# An antibody Fv against a Ferrovibrio response regulator

The starting design was an antibody Fv that sat against a Ferrovibrio response regulator, possibly a single domain of it, mainly through its VH loops.

Target: MARILVIDDNPEFREILRAHLEATGHHTVLASNGEEGLAALERGDLDMVLTDILMPRRDGVEVLRETKRRWPGLPVIAISGGGWIKATELLGMAERLGADQVLQKPVRRDALIKAVDEALQANLKKQA

Starting design: VH: QVQLVQSGAEVKKPGASVKVSCKASGYIGLFAHIHWVRQAPGQGLEWMGRILFPLGVTKYAPRLQDRVTMTRDTSTSTVYMELSSLRSEDTAVYYCARSWLYSSGMRHWGQGTTVTVSS VL: DVVMTQSPLSLPVTLGQPASISCKSSQSLLDDGGKTLLNWFQQRPGQSPRRLIYEASNRSSGVPDRFSGSGSGTDFTLKISRVEAEDVGVYYCMQNLQSPYTFGQGTRLEIK

Modelled complex:
Amino acid sequence: MARILVIDDNPEFREILRAHLEATGHHTVLASNGEEGLAALERGDLDMVLTDILMPRRDGVEVLRETKRRWPGLPVIAISGGGWIKATELLGMAERLGADQVLQKPVRRDALIKAVDEALQANLKKQA
Amino acid sequence: QVQLVQSGAEVKKPGASVKVSCKASGYIGLFAHIHWVRQAPGQGLEWMGRILFPLGVTKYAPRLQDRVTMTRDTSTSTVYMELSSLRSEDTAVYYCARSWLYSSGMRHWGQGTTVTVSS
Amino acid sequence: DVVMTQSPLSLPVTLGQPASISCKSSQSLLDDGGKTLLNWFQQRPGQSPRRLIYEASNRSSGVPDRFSGSGSGTDFTLKISRVEAEDVGVYYCMQNLQSPYTFGQGTRLEIK
Repeated sequence: MARILVIDDNPEFREILRAHLEATGHHTVLASNGEEGLAALERGDLDMVLTDILMPRRDGVEVLRETKRRWPGLPVIAISGGGWIKATELLGMAERLGADQVLQKPVRRDALIKAVDEALQANLKKQA
Repeated sequence: QVQLVQSGAEVKKPGASVKVSCKASGYIGLFAHIHWVRQAPGQGLEWMGRILFPLGVTKYAPRLQDRVTMTRDTSTSTVYMELSSLRSEDTAVYYCARSWLYSSGMRHWGQGTTVTVSS
Repeated sequence: DVVMTQSPLSLPVTLGQPASISCKSSQSLLDDGGKTLLNWFQQRPGQSPRRLIYEASNRSSGVPDRFSGSGSGTDFTLKISRVEAEDVGVYYCMQNLQSPYTFGQGTRLEIK
């Protein structure tokens, strides 16, 4: 069981992510923007961040950069949708900024759980 | 916030052993190490070792590795440090400290446990 | 073992003035991931140590911005831009690059 911060400004999508993660035994902390997300990280009791990088004003990219700067060993999964911005361009930027995994919307439950489990296991081995 | 609460002061004779506990309140985390650091009266800090809480993997300072054992109980979020064959120079305050991530140092510290070794 | 050497060991400072503490390591503290594994702690009289800085320059949450860390390789500095009465205590650098983790000797900061 992990404690996972979910950052997305879309309340319906945020709830879908929460429901998928909690159905497999994870605990979620929800944030609707980057400022709320960074404030939650200050507690030091989270194991992972899931952040949408397409939030208004690029808040998701800023959260990813700031998280890696301040907490460089914390796994971060970037989530992107299609829209008018090509997902490959945004995923490439997230990879350059150091995201541990990248997912595209719509996020299937099995893909989400696999990405989370892989990121947690890889980081646990690095910590050992 | 994670808080670390240690067991109470101990007075021991040379040759005995001491076991100090460190209980985490709040979520200790999947990647947390618990470190033990001691401080003799009027002296600086000495790192004794660490344990990776979920796996129980340990690393000890070579100077102490023959005498120190660290264990954990995941069900109570508690770590134990046992130091055997005590000597007067082991008189110190013993701290537990949590690092959340391997690179982030020891952010959360227990209140310390005074161990006095005297004949 | 990595030897950590602090200077000065005693640092009397006038209230409101800056303070600077040096820490030198016997070898580079740069890890394979490009991180510099150098930490600064403050220990106020009668209290547990408190982390101020991790990875040479990252300030811990709740630490005032008058504290800053800098340096790379083997030479590191902790600066306090304007010393306040609450800053009295002993300051330690520590490396966590390789076991055993090692601390500097400590720098005792006092108000003149």

All structures were computer models, and binding effects were predicted from them rather than measured. Numbering is sequential along each chain. Binder residues are marked VH or VL, and unmarked residues are the target's.

In CDR-H1, VH Tyr27 and VH Leu30 hydrogen-bonded to Asp47, while VH Phe31 lay among Asp47, Pro75 and the C-terminal helix. CDR-H2 met Leu124, Gln127 and Ala128. In CDR-H3, VH Trp100 and VH Leu101 covered Trp71 and Leu74, and VL reached nearby Pro72. Each candidate was built on, and compared with, the best design so far, called the template.

## CDR-L1 and the Pro72 loop

Predicted binding improved greatly after VL G33Y. The glycine had made no steady contact, whereas the tyrosine packed against Pro72, plausibly because aromatic faces pair well with proline rings. VH Leu30 and VH Pro54 also gained contacts on the C-terminal helix, and the VL contacts around Arg69 and Arg70 rearranged. This candidate became the template.

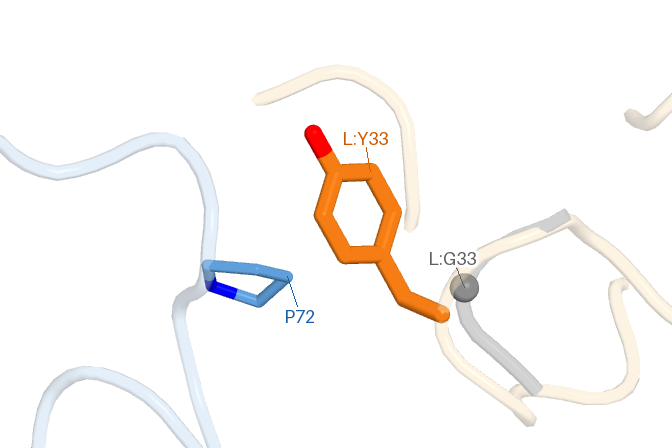
VL G33Y beside Pro72, with the old binder laid onto the new pose: old side chain gray, new one orange, target residues blue. Dashes in these pictures mark polar contacts in a single prediction; the text goes by what most predictions agree on, which may be fewer bonds.

## The VH loops, from Asp47 to Gln127

Compared with the template, the candidate carrying VH Y27W, F31I, P54L and L55M showed a large loss of predicted affinity. The original aromatics had flanked Asp47, and both CDR-H2 residues had touched Leu124. Although the replacements were all hydrophobic, no reliable pose emerged, and no single substitution could be blamed.

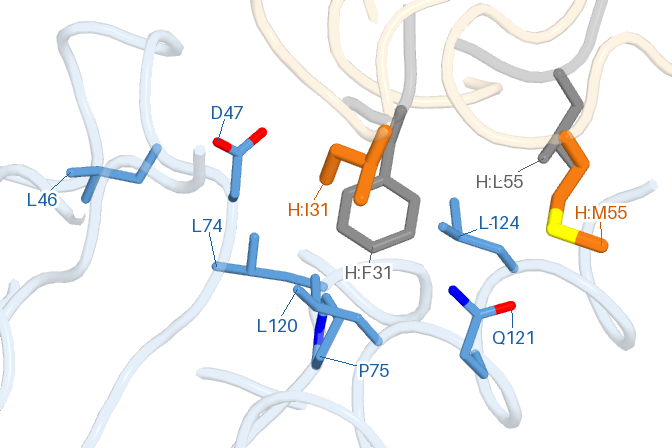
VH F31I and L55M, with target residues including Asp47, Pro75, Leu120 and Leu124.

After VH Y27N, F31D, L101F and Y102R, the binder was expected to bind far more loosely. It could not be placed with confidence. Both CDR-H1 rings at Asp47 were gone, and VH Asp31 would bring like charge toward that acid. The CDR-H3 changes, at positions that had touched Trp71 and Pro72, may also have contributed.

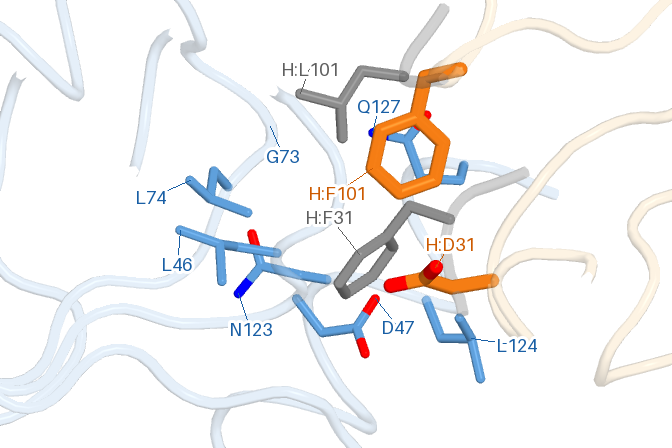
VH F31D and L101F laid onto the earlier pose, near Asp47, Leu74, Leu124 and Gln127.

For VH H33N with L101D, the prediction was much weaker binding. The histidine had hydrogen-bonded to the Gln127 backbone, and the leucine had rested on Trp71, Gly73 and Leu74. A carboxylate is probably costly on that nonpolar patch, but the pose was uncertain and the two effects were not separated.

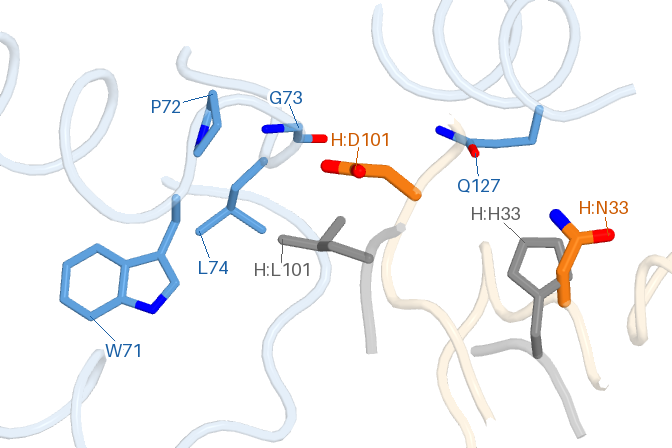
VH L101D and H33N, with Trp71, Leu74 and Gln127.

## Around Arg70 and Trp71

Set against the template, VL K35R had the advantage in predicted binding and was carried forward. The lysine had hydrogen-bonded to the Arg69 backbone. Arginine bonded to the Arg70 backbone instead and lay against that residue while keeping Pro72, perhaps helped by its broad, flat guanidinium group.

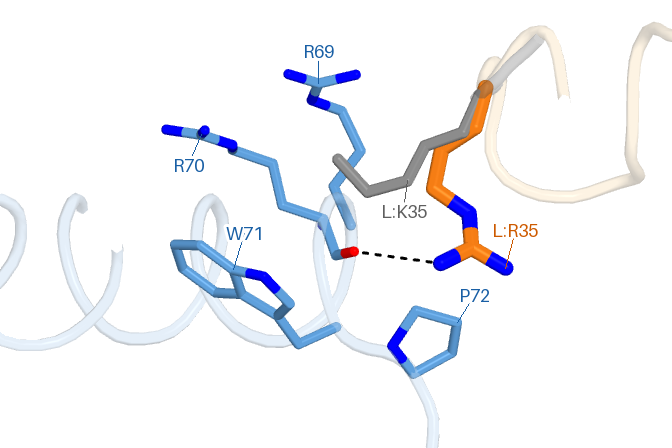
VL K35R beside Arg69, Arg70, Trp71 and Pro72, with the old binder laid onto the new pose.

According to the model, VH W100L with VL E55Y sharply decreased binding. The tryptophan had spanned Gly44, Asp45, Leu46, Trp71 and Leu74 and hydrogen-bonded to the Leu46 backbone. Leucine, smaller and lacking a side-chain donor, only grazed the stretch from Gly44 to Leu46. VL Tyr55 gained a bond to the Arg70 backbone, so the missing indole seemed the likelier cause, though it was not tested alone.

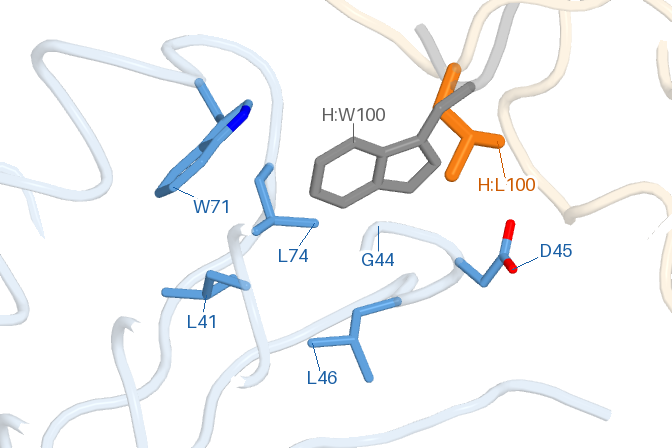
VH W100L among Leu41, Gly44, Asp45, Leu46, Trp71 and Leu74.

## The target's C-terminus

Modelled binding fell after VH L52K. The CDR-H2 leucine had packed against Gln127 and Ala128. Lysine hydrogen-bonded to both backbones, but the Ala128 packing disappeared, as did the bond from VH His33 to Gln127. The new bonds may not have repaid those losses and the cost of partly burying a charge.

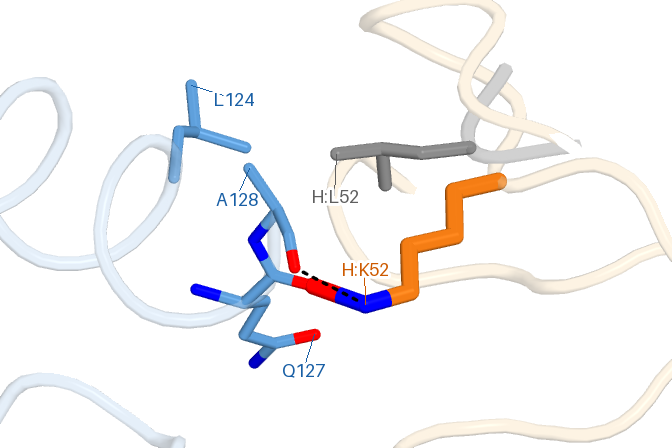
VH L52K beside Leu124, Gln127 and Ala128.

Relative to the template, the candidate with VH Y102L and S103G gained predicted affinity, and both substitutions were kept. Like the tyrosine, VH Leu102 touched Gln127 and bonded to it through its own backbone, so a ring was unnecessary. VH position 103 made no steady contact either way. Glycine may have eased the CDR-H3 conformation, but these contacts did not explain the gain.

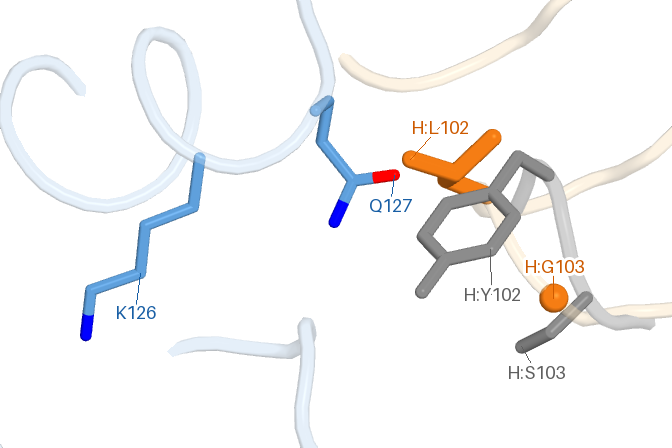
VH Y102L and S103G, with Lys126 and Gln127.

## The Asp47 and Pro72 loops

After VH L30I and L101Y, the binder was expected to bind about as before, so the template stayed. Isoleucine held Asp47 but lost Ala2 and Leu120, while tyrosine added Gly73 to the Trp71 and Leu74 contacts. A loss and a gain may have cancelled.

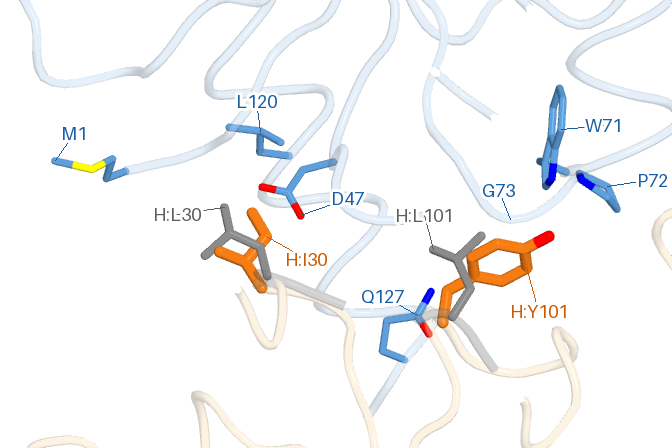
VH L30I and L101Y, with Asp47, Trp71, Gly73 and Leu120.

For VL R35H, the prediction was essentially unchanged binding, and arginine was retained. In this template the arginine touched only Pro72. Histidine preserved that packing and added a bond to the Arg69 backbone, without evident benefit.

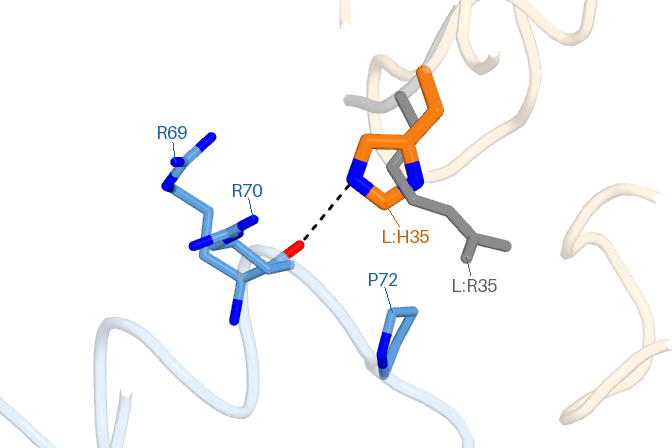
VL R35H beside Arg69, Arg70 and Pro72.

Against VH Y27D, L30K and L102F combined with VL R35T, the template held a large predicted advantage. The candidate had no dependable pose. Charges replaced the CDR-H1 side chains that had covered the target's N-terminus, Asp47 and Leu120, a plausible cost, although the changes facing Gln127 and Pro72 could not be excluded.

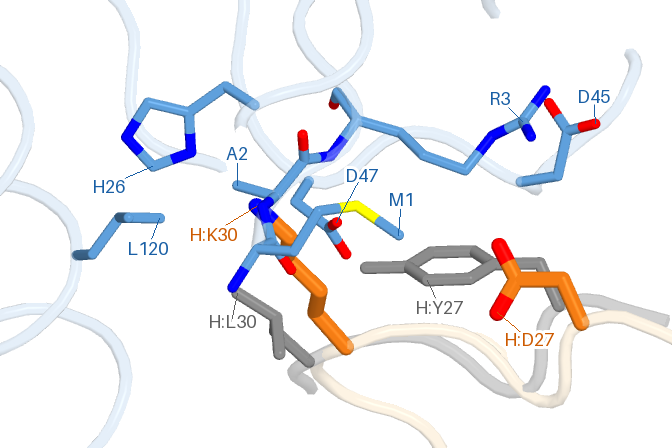
VH L30K and Y27D laid onto the earlier pose, near Met1, Arg3, Asp47 and Leu120.

In the model, VH L30D, F31W and R98I with VL Y33S greatly decreased binding. The new contacts could not be established. An acid near Asp47, a bulkier ring against the C-terminal helix, removal of the arginine near Asp45 and loss of the tyrosine on Pro72 were all possible causes.

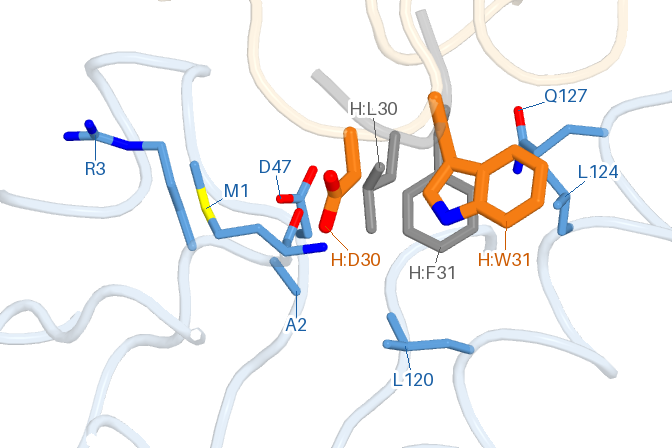
VH F31W and L30D laid onto the earlier pose, near Asp47, Leu120, Leu124 and Gln127.

## CDR-H2 at Leu124

Predicted binding was about the same after VH L55R, which was not adopted. Arginine packed against Leu124 as leucine had, presumably using the nonpolar stem of its side chain.

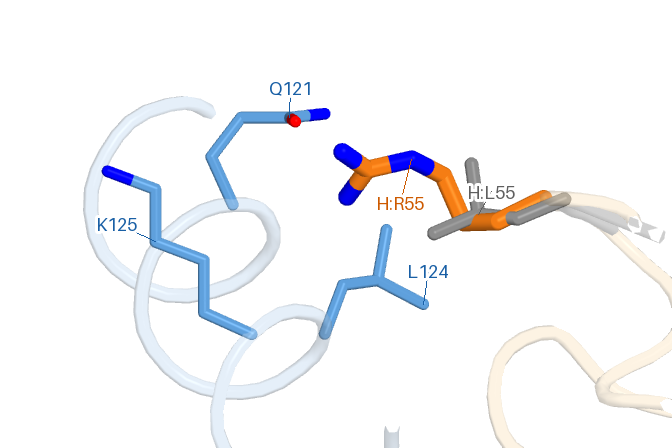
VH L55R beside Gln121, Leu124 and Lys125.

The candidate carrying VH L55I showed no clear change in computed affinity, and the template stood. Isoleucine, similar to leucine in size and hydrophobicity, also maintained the Leu124 contact.

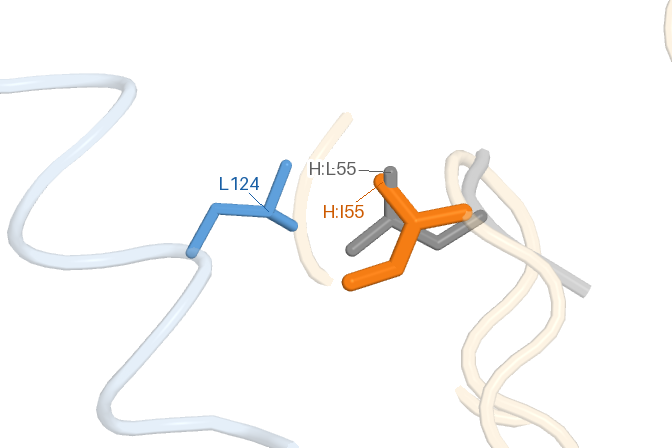
VH L55I beside Leu124.

After VH L55V, the binder was predicted to bind much more loosely. Valine made no steady target contact, and VH Trp100 lost its packing against Leu46. Since leucine, isoleucine and arginine all served, reaching Leu124 seemed to matter more than hydrophobicity alone.

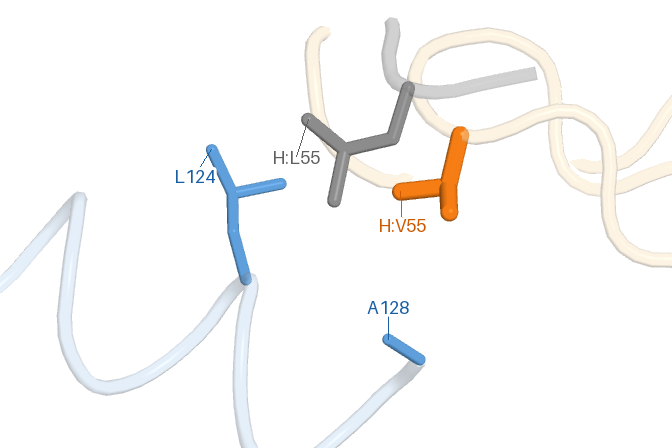
VH L55V, with Leu124 and Ala128.

## The flanks of CDR-H3, and CDR-H2

For VH R98S, the computed outcome was far weaker binding. The arginine had only brushed Gly44 and Asp45, yet the serine candidate found no convincing pose. Direct contacts did not account for this; the arginine may have supported the shape of CDR-H3 from its base.

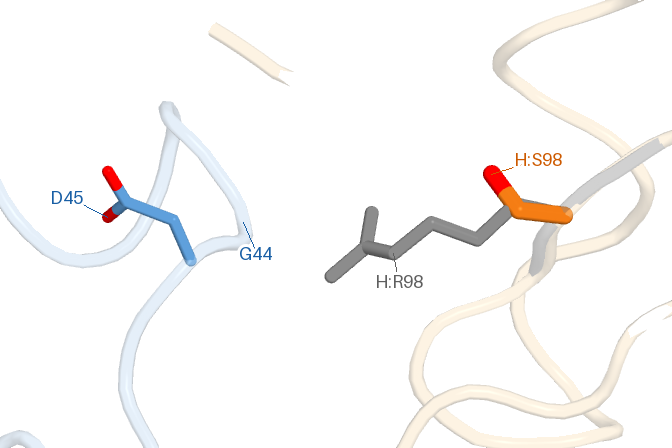
VH R98S laid onto the earlier pose, near Gly44 and Asp45.

Set against the template, VH L52Q, P54V, S104Q and R107K together had the predicted advantage, and all were kept. VH Gln52 retained Ala128 but gave up Leu124 and Gln127, while VH Val54 touched Leu124 as proline had. VH Gln104 came into marginal contact with Arg70 and Trp71, and VH Lys107 lacked the arginine's bond to the Arg43 backbone. These contacts offered no clear reason for the gain, and no substitution could be credited alone.

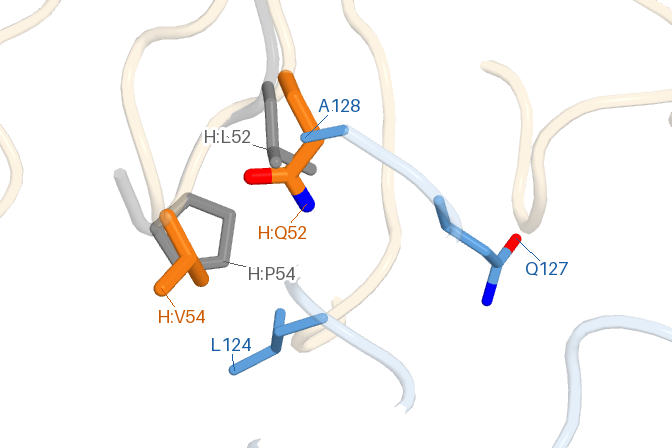
VH L52Q and P54V beside Leu124, Gln127 and Ala128.

## The whole interface

That candidate was the best overall, with predicted binding far better than the start. It carried VH L52Q, P54V, Y102L, S103G, S104Q and R107K, plus VL G33Y and K35R.

Final design: VH: QVQLVQSGAEVKKPGASVKVSCKASGYIGLFAHIHWVRQAPGQGLEWMGRIQFVLGVTKYAPRLQDRVTMTRDTSTSTVYMELSSLRSEDTAVYYCARSWLLGQGMKHWGQGTTVTVSS VL: DVVMTQSPLSLPVTLGQPASISCKSSQSLLDDYGRTLLNWFQQRPGQSPRRLIYEASNRSSGVPDRFSGSGSGTDFTLKISRVEAEDVGVYYCMQNLQSPYTFGQGTRLEIK

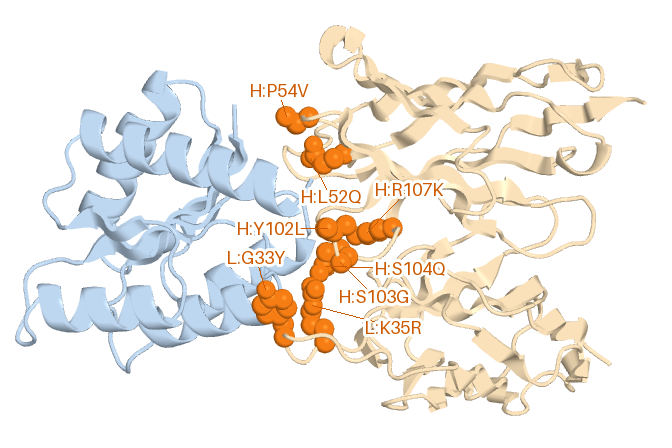
The final complex, with the target pale blue, the binder pale orange and side chains that differ from the start as orange spheres.

The predictions favored aromatic and nonpolar packing, secured by hydrogen bonds that mostly involved backbone atoms. VH Tyr27, Leu30 and Phe31 surrounded Asp47, VH Trp100 and Leu101 covered Trp71 and Leu74, and VH His33 and Leu102 held Gln127, although these positions were only ever changed in combinations. Single substitutions supported tyrosine at VL 33 against Pro72, arginine or histidine at VL 35, arginine at VH 98, and a side chain at VH 55 long enough to reach Leu124.

They disfavored lysine at VH 52, valine at VH 55 and serine at VH 98. Less certainly, they argued against shrinking VH Trp100 or placing charges at the packing positions VH 27, 30, 31 and 101.